# Varying an antibody Fv against a MOSC domain-containing protein

The target was a MOSC domain-containing protein from Intrasporangiaceae, or possibly one domain of it: MSAELPPHVTEIRIYPVKGEPGQVLEDVEVEAGGLAGDRRKKAALHLVSVEEDVATHPRANLVVATPTALLEASVGQRLRIGGAEVFVTGKPSGCPGVYADVVAPGSLRVGDVLLAVGAGETAAPTA

The starting Fv, with its heavy (H:) and light (L:) chains each numbered sequentially, was: VH: QITLKESGPTLVKPTQTLTLTCTFSGFSMITLGVALSWIRQPPGKALEWLASIFSYDFKAYNPSLKSRLTVTKDTSKNQVVLTMTNMDPVDTATYYCARNWGFTPFYWGQGTLVTVSS VL: DIQMTQSPSSLSTSVGDRVTITCRASQDIGEYLAWYQQKPGKAPKLLIYDASTLRSGVASRFSGSGSGTDFTFTISSLQPEDVATYFCQQAYDIKLTFGQGTKLEIK

Backbone model:
Amino acid sequence: MSAELPPHVTEIRIYPVKGEPGQVLEDVEVEAGGLAGDRRKKAALHLVSVEEDVATHPRANLVVATPTALLEASVGQRLRIGGAEVFVTGKPSGCPGVYADVVAPGSLRVGDVLLAVGAGETAAPTA
Amino acid sequence: QITLKESGPTLVKPTQTLTLTCTFSGFSMITLGVALSWIRQPPGKALEWLASIFSYDFKAYNPSLKSRLTVTKDTSKNQVVLTMTNMDPVDTATYYCARNWGFTPFYWGQGTLVTVSS
Amino acid sequence: DIQMTQSPSSLSTSVGDRVTITCRASQDIGEYLAWYQQKPGKAPKLLIYDASTLRSGVASRFSGSGSGTDFTFTISSLQPEDVATYFCQQAYDIKLTFGQGTKLEIK
């Protein structure tokens, strides 16, 4: 139920140690390499929809209240999330959600909305 | 190519309800960044944002006018409809629909002049 | 609501002159600011977004700068076809707001 809110962060998770349980945070600093306190991985950030999180509970950094298809269609977009900007780089090959790189560091908190910025893709998607 | 076109009555009487339709092509309302905005301009005056509707069905309204405005979309017809109740002569303006990326209108329709008079 | 104040409200100058228009936001909006050109009887045309990024297909004589609350739009060498009204618009908040416009004329 998208209760009159745009897509927004519902949960923030970091995984400091590979293979161990993560930590849920109310807020976090987004650094050039990913979330502060998160272990460094090839993708700086992993975002997942609430729907897919409930279904599979992946080791994702941001759980987002959004339709899954809308999140997946954000590949190739710059997004402002709180005080940070990210670029959605692609879909993982074996798990749900999308990966993103950090374009501009900043603070992020639960409740922050996802806002498209810039010009979008070089041509507007059709369909 | 992205196009937008406003349609509806060009003359309404005070107290009537205005219904305007924006018909668009070259994009769809399924991409996170895409929104459609209604923006008006009284003759010789500044642009005034009225409402936006986003691909995720979130709607935002100008707070000073929100009790009078409704925006809806029909993505199967590539249309967005604005309804504005209780029209008054001060609402005489050119009404534009525009396609946003995020909060920036990148593409504008040609506009339609709506005159409110007896 | 974020208020956008432009200066000057009108400007008359000569072909070839440098034109400068300023826009002030009532709060910090980062670089989320756009500039539009509007000719009489026509819809606005986006020239610049993200404060300084020139939209594809827009002439290089147009430029923008600034961040935070103070922004500047510049035409490096005015051309006859640049007679228009110019507006700024903040793209920071979902409730879009526009400057009142600057009417540019040629002497």

All structures and binding outcomes here are computed predictions, not experimental measurements.

## Round 1

With L:Gly30 mutated to Arg, predicted association was strongly disfavored relative to the starting design. The CDR-L1 glycine had no steady target contact, and the variant could not be placed reliably, so contacts did not explain the loss. The start remained the working design.

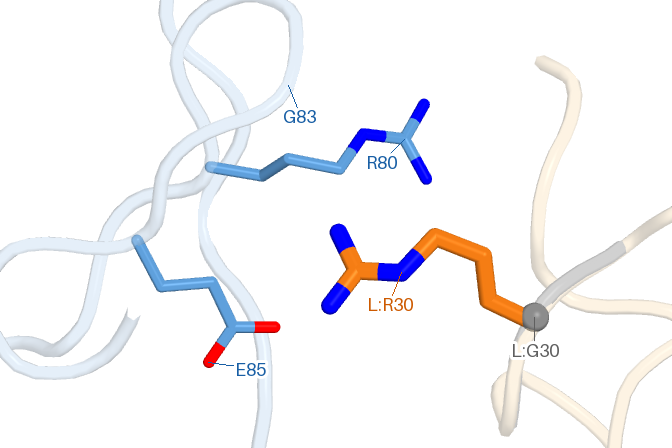
L:Gly30 to Arg, laid onto the earlier pose, with the old residue gray, the new orange, and target Arg80, Gly83 and Glu85 blue. The close-ups each come from a single predicted structure, whose polar contacts are dashed; the description keeps to bonds found in a majority of the models.

## Round 2

Computationally, the Fv carrying H:Ile30 to His and L:Tyr49 to Val bound far less favorably than the working design. The isoleucine had only grazed target Leu70 and Ala73, whereas the framework tyrosine had rested on target Gly118 and Ala119. Valine may have been too short to reach that loop, but the new pose was uncertain and neither mutation was tested alone.

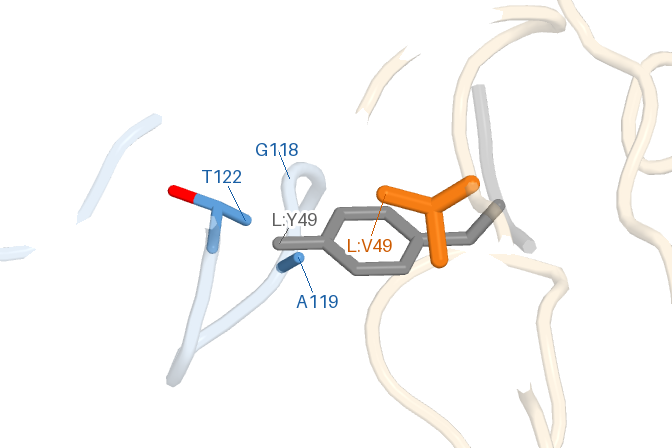
L:Tyr49 to Val, with target Gly118, Ala119 and Thr122.

## Round 3

Changing H:Arg99 to Gly and L:Tyr32 to Phe left a much weaker predicted binder, with no dependable pose. H:Arg99 in CDR-H3 had made no lasting contact. L:Tyr32 had packed against target Arg80 and Val117 and hydrogen-bonded to target Glu85. Phenylalanine lacks the hydroxyl for that bond, although glycine may also have loosened CDR-H3.

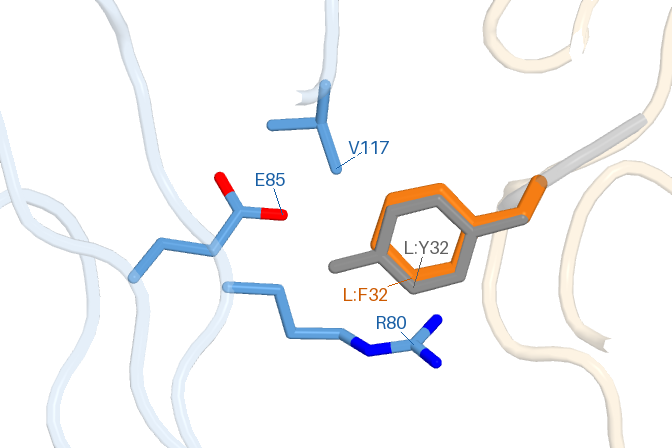
L:Tyr32 to Phe, laid onto the earlier pose, with target Arg80, Glu85 and Val117.

## Round 4

H:Thr31 to Leu and L:Glu31 to Lys, applied together, yielded a far tighter predicted binder. The CDR-H1 threonine had brushed target Leu70, Ala73 and Gln77; leucine instead packed against target Ala124 and Pro125. The CDR-L1 glutamate had lacked a steady partner, while lysine formed a salt bridge with target Glu85, despite lying near the positive target Arg78.

Elsewhere, three hydrogen bonds involving backbone atoms appeared, and L:Asp50 lost its salt bridge to target Arg78. The charge reversal plausibly helped, but its share could not be separated. Both mutations entered the working design.

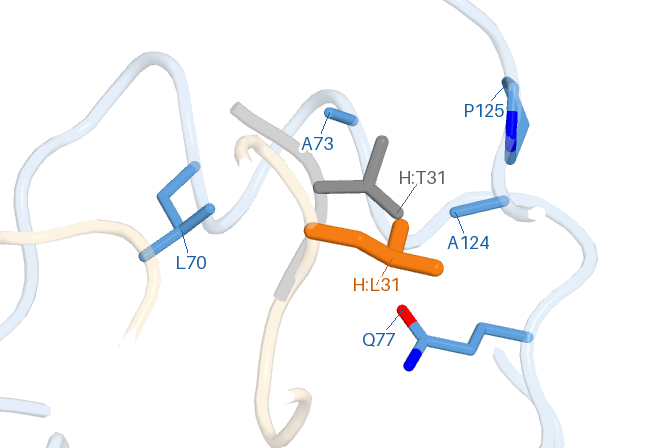
H:Thr31 to Leu, with target Leu70, Ala73, Gln77, Ala124 and Pro125.

## Round 5

The H:Tyr56 to Leu variant was predicted to associate less readily than the working design. The CDR-H2 tyrosine had covered target Pro6, Pro7 and Leu70. Leucine exchanged Pro6 for target Pro67, and the pose shifted. Aromatic rings stack well on prolines, which may explain the preference for tyrosine.

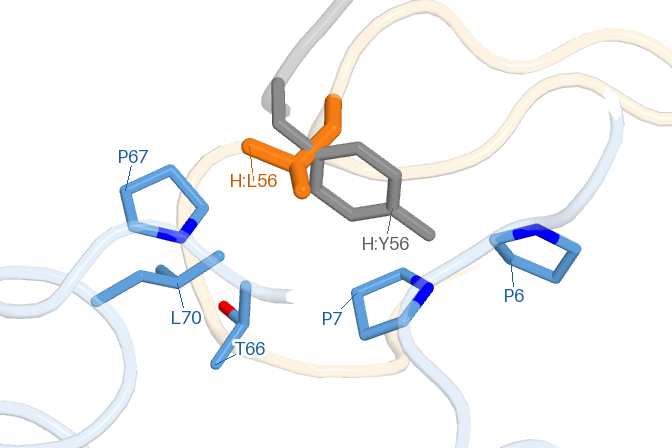
H:Tyr56 to Leu, with target Pro6, Pro7, Pro67 and Leu70.

## Round 6

When L:Gly30 to Arg was made in the current working design, expected binding was far poorer. Where glycine had no regular partner, arginine hydrogen-bonded to target Ser107 but approached target Arg109. H:Arg99 also lost its bond to the backbone of target Gly120. Repulsion in this placement may have contributed, and the mutation was dropped.

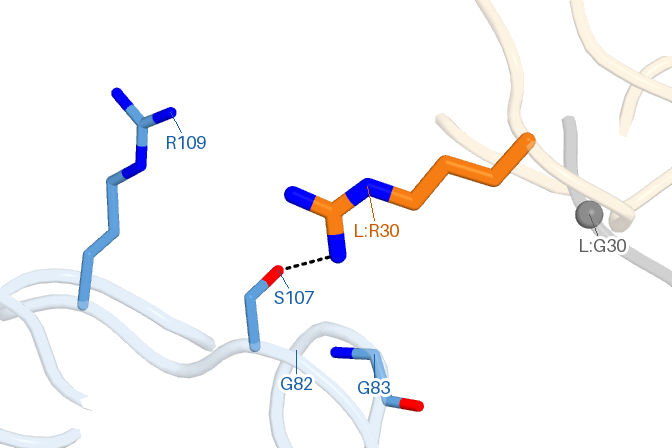
L:Gly30 to Arg, with target Gly82, Gly83, Ser107 and Arg109.

## Round 7

For the Fv carrying H:Phe27 to Leu, H:Phe58 to Trp and H:Phe106 to Tyr, predicted association was on par with the working design. Position H:27 stayed peripheral. H:Trp58 lay along the target's N-terminal segment, as phenylalanine had, and added a hydrogen bond to the backbone of target Leu5. H:Tyr106 gave up target Ala119 but hydrogen-bonded to target Glu121. Losses elsewhere, including H:Tyr56 against target Pro7, may have offset these gains. None of the mutations was kept.

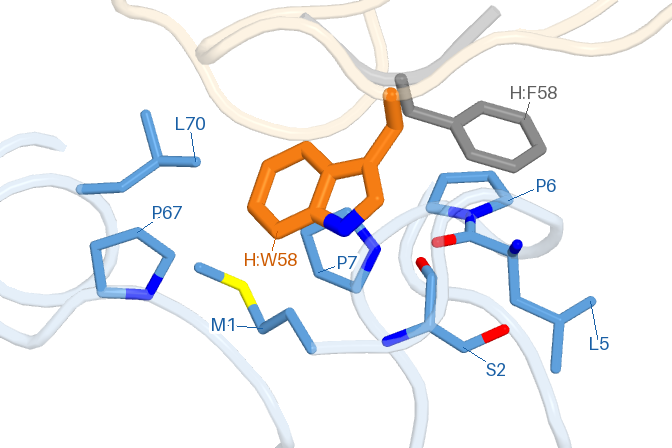
H:Phe58 to Trp, with target Met1, Leu5, Pro6, Pro7 and Pro67.

## Round 8

In the calculations, the Fv with H:Leu31 to Gln and L:Ser56 to Arg bound much less favorably than the working design. Glutamine lay against target Gln77, leaving the leucine's nonpolar partners, target Ala124 and Pro125. The CDR-L2 arginine packed against target Glu121, which serine had scarcely reached. H:Arg99 and H:Trp101 both lost hydrogen bonds to the target backbone, a possible cause that could not be assigned to either mutation.

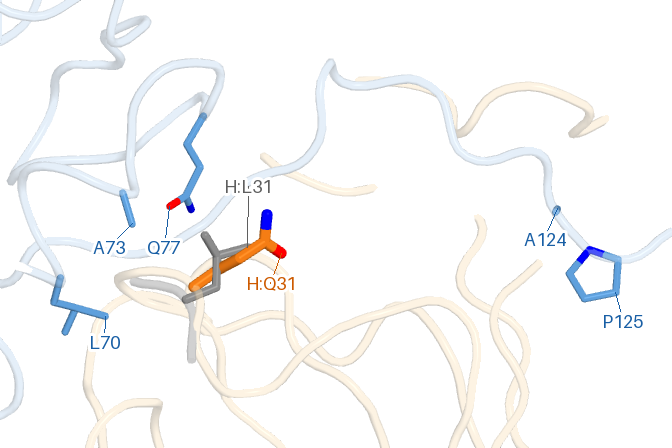
H:Leu31 to Gln, with target Gln77, Ala124 and Pro125.

## Round 9

Changing H:Tyr61 to Phe, L:Tyr32 to His and L:Tyr92 to Trp left a far weaker predicted binder. H:Tyr61 had made no steady contact, but both light-chain tyrosines had lain against target Arg80. Disturbing that pair may have been costly, though no trustworthy pose was available to confirm it.

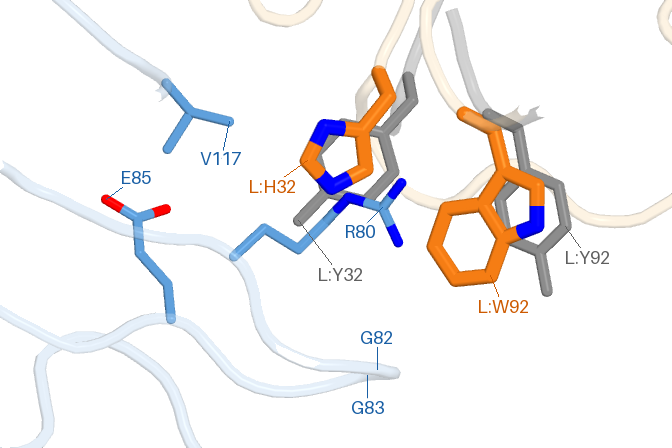
L:Tyr32 to His and L:Tyr92 to Trp, with target Arg80, Glu85 and Val117.

## Round 10

H:Phe103 to Leu yielded a tighter predicted binder and was carried forward. Both side chains at this CDR-H3 position packed against Leu115 in a target strand. H:Trp101 regained contact with target Gln77, and L:Asp50 recovered its salt bridge to target Arg78, although some other contacts lapsed. The smaller side chain may have let neighboring loops settle better.

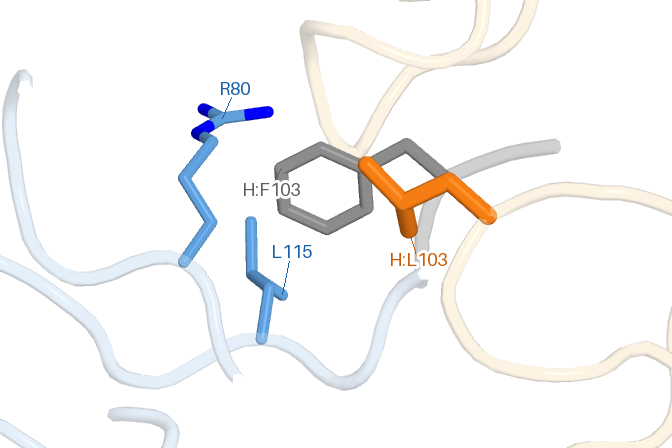
H:Phe103 to Leu, with target Arg80 and Leu115.

## Round 11

The L:Tyr32 to Met variant was modelled as associating far less readily than the working design. Methionine lost both the packing against target Arg80 and the hydrogen bond to target Glu85, merely grazing target Gly82 in a shifted pose. This single mutation suggested that the tyrosine helped anchor the Fv.

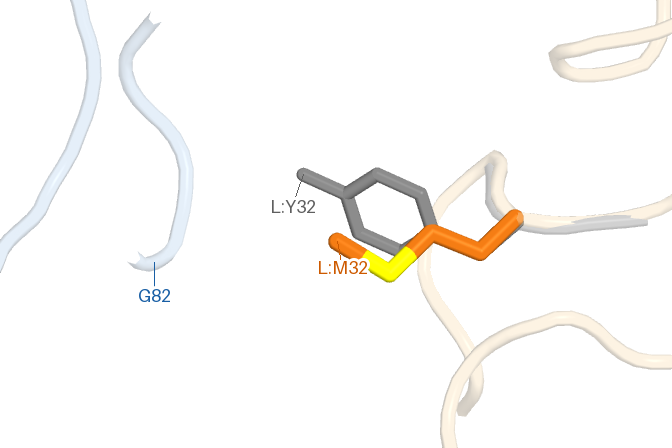
L:Tyr32 to Met, with the earlier binder laid onto the new pose, beside target Gly82.

## Round 12

When H:Val34 to Asp, L:Gly30 to Arg and L:Ile94 to Phe were made together, expected binding was better, and all three joined the working design. Neither residue at H:34 engaged the target steadily. In CDR-L3, phenylalanine kept the isoleucine's contact with target Pro6 and extended to target Val113 and Leu115.

Unlike glycine, L:Arg30 hydrogen-bonded to the backbone of target Gly82 and Gly83, though close to the like charge of target Arg80. Since it had twice fared badly alone, either the new context suited it or the other mutations outweighed its cost.

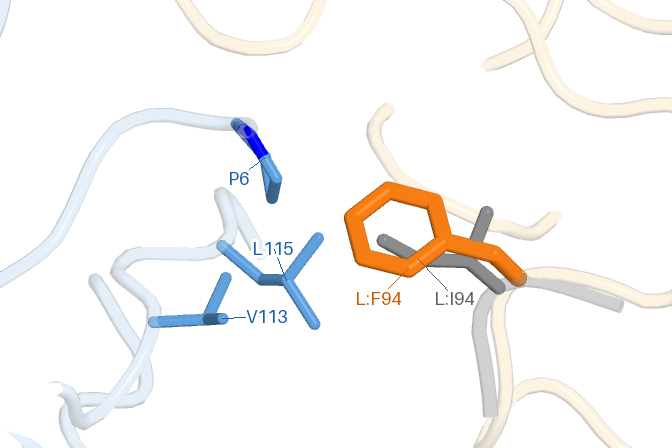
L:Ile94 to Phe, with target Pro6, Val113 and Leu115.

## Round 13

With H:Ile30 mutated to Thr, predicted association matched that of the working design. Both residues only skimmed target Leu70 and Ala73, consistent with a minor role at the rim. Isoleucine was retained.

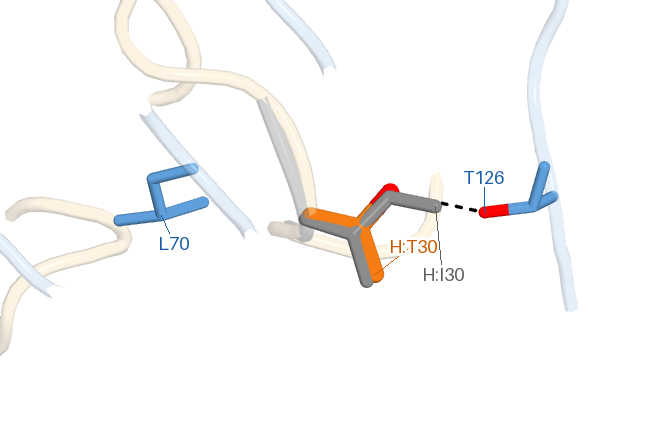
H:Ile30 to Thr, with target Leu70 and Thr126.

## Round 14

Computationally, the Fv carrying H:Gly102 to Ser, L:Tyr32 to Arg and L:Tyr92 to Phe bound less favorably than the working design. Serine turned a glancing contact with target Ala116 into packing and a hydrogen bond, and L:Phe92 preserved the contacts with target Arg80. L:Arg32 lost the tyrosine's packing on Arg80 and formed a salt bridge with target Glu85, while L:Lys31 lost its own. Placing L:Arg32 near target Arg78 may also have hurt. All three mutations were discarded.

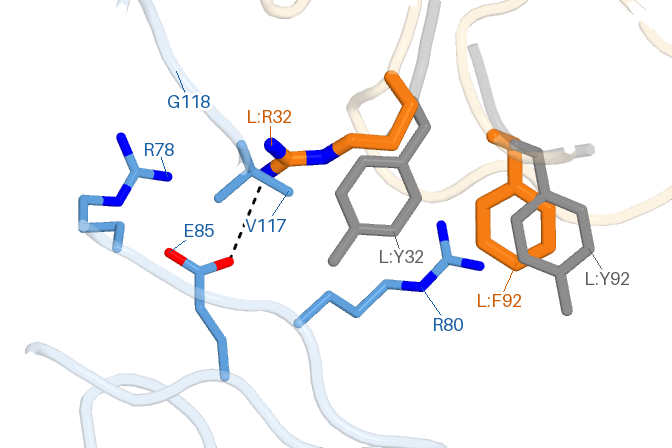
L:Tyr32 to Arg and L:Tyr92 to Phe, with target Arg78, Arg80, Glu85 and Val117.

## The resulting design

The best design came from round 12, retained the mutations of rounds 4 and 10, and was predicted to bind far better than the start, with a confidently modelled interface: VH: QITLKESGPTLVKPTQTLTLTCTFSGFSMILLGDALSWIRQPPGKALEWLASIFSYDFKAYNPSLKSRLTVTKDTSKNQVVLTMTNMDPVDTATYYCARNWGLTPFYWGQGTLVTVSS VL: DIQMTQSPSSLSTSVGDRVTITCRASQDIRKYLAWYQQKPGKAPKLLIYDASTLRSGVASRFSGSGSGTDFTFTISSLQPEDVATYFCQQAYDFKLTFGQGTKLEIK

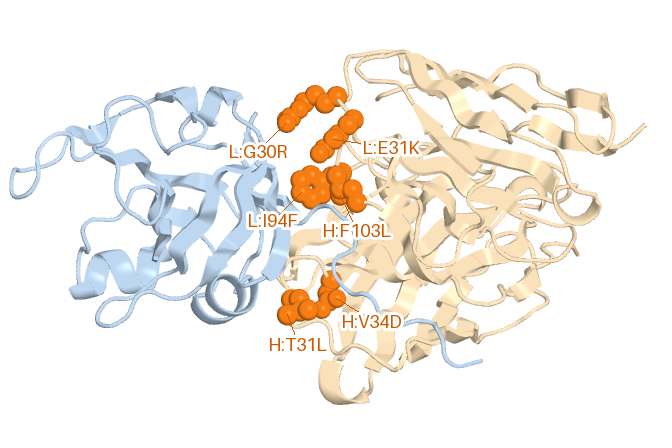
The final complex, with the target pale blue, the binder pale orange and side chains differing from the start as orange spheres.

The predictions favored nonpolar coverage of target Pro6, Pro7, Leu70 and Leu115, supplied by aromatic rings at H:56, H:58 and L:94 and leucines at H:32 and H:103. H:Trp101, H:Phe106 and L:Tyr49 held the target stretch from Ala116 to Gly120. On the target's charged strands, the preferred arrangement placed L:Tyr32 and L:Tyr92 against Arg80, L:Asp50 opposite Arg78, and both L:Tyr32 and L:Lys31 beside Glu85. Support for H:Leu31, L:Lys31 and the round 12 mutations came only from combinations.

The predictions argued against replacing L:Tyr32, trading the H:Tyr56 ring for leucine, or introducing L:Arg30 alone. Added positive charge called for care near this target's arginines, and extra hydrogen bonds did not by themselves ensure better predicted binding.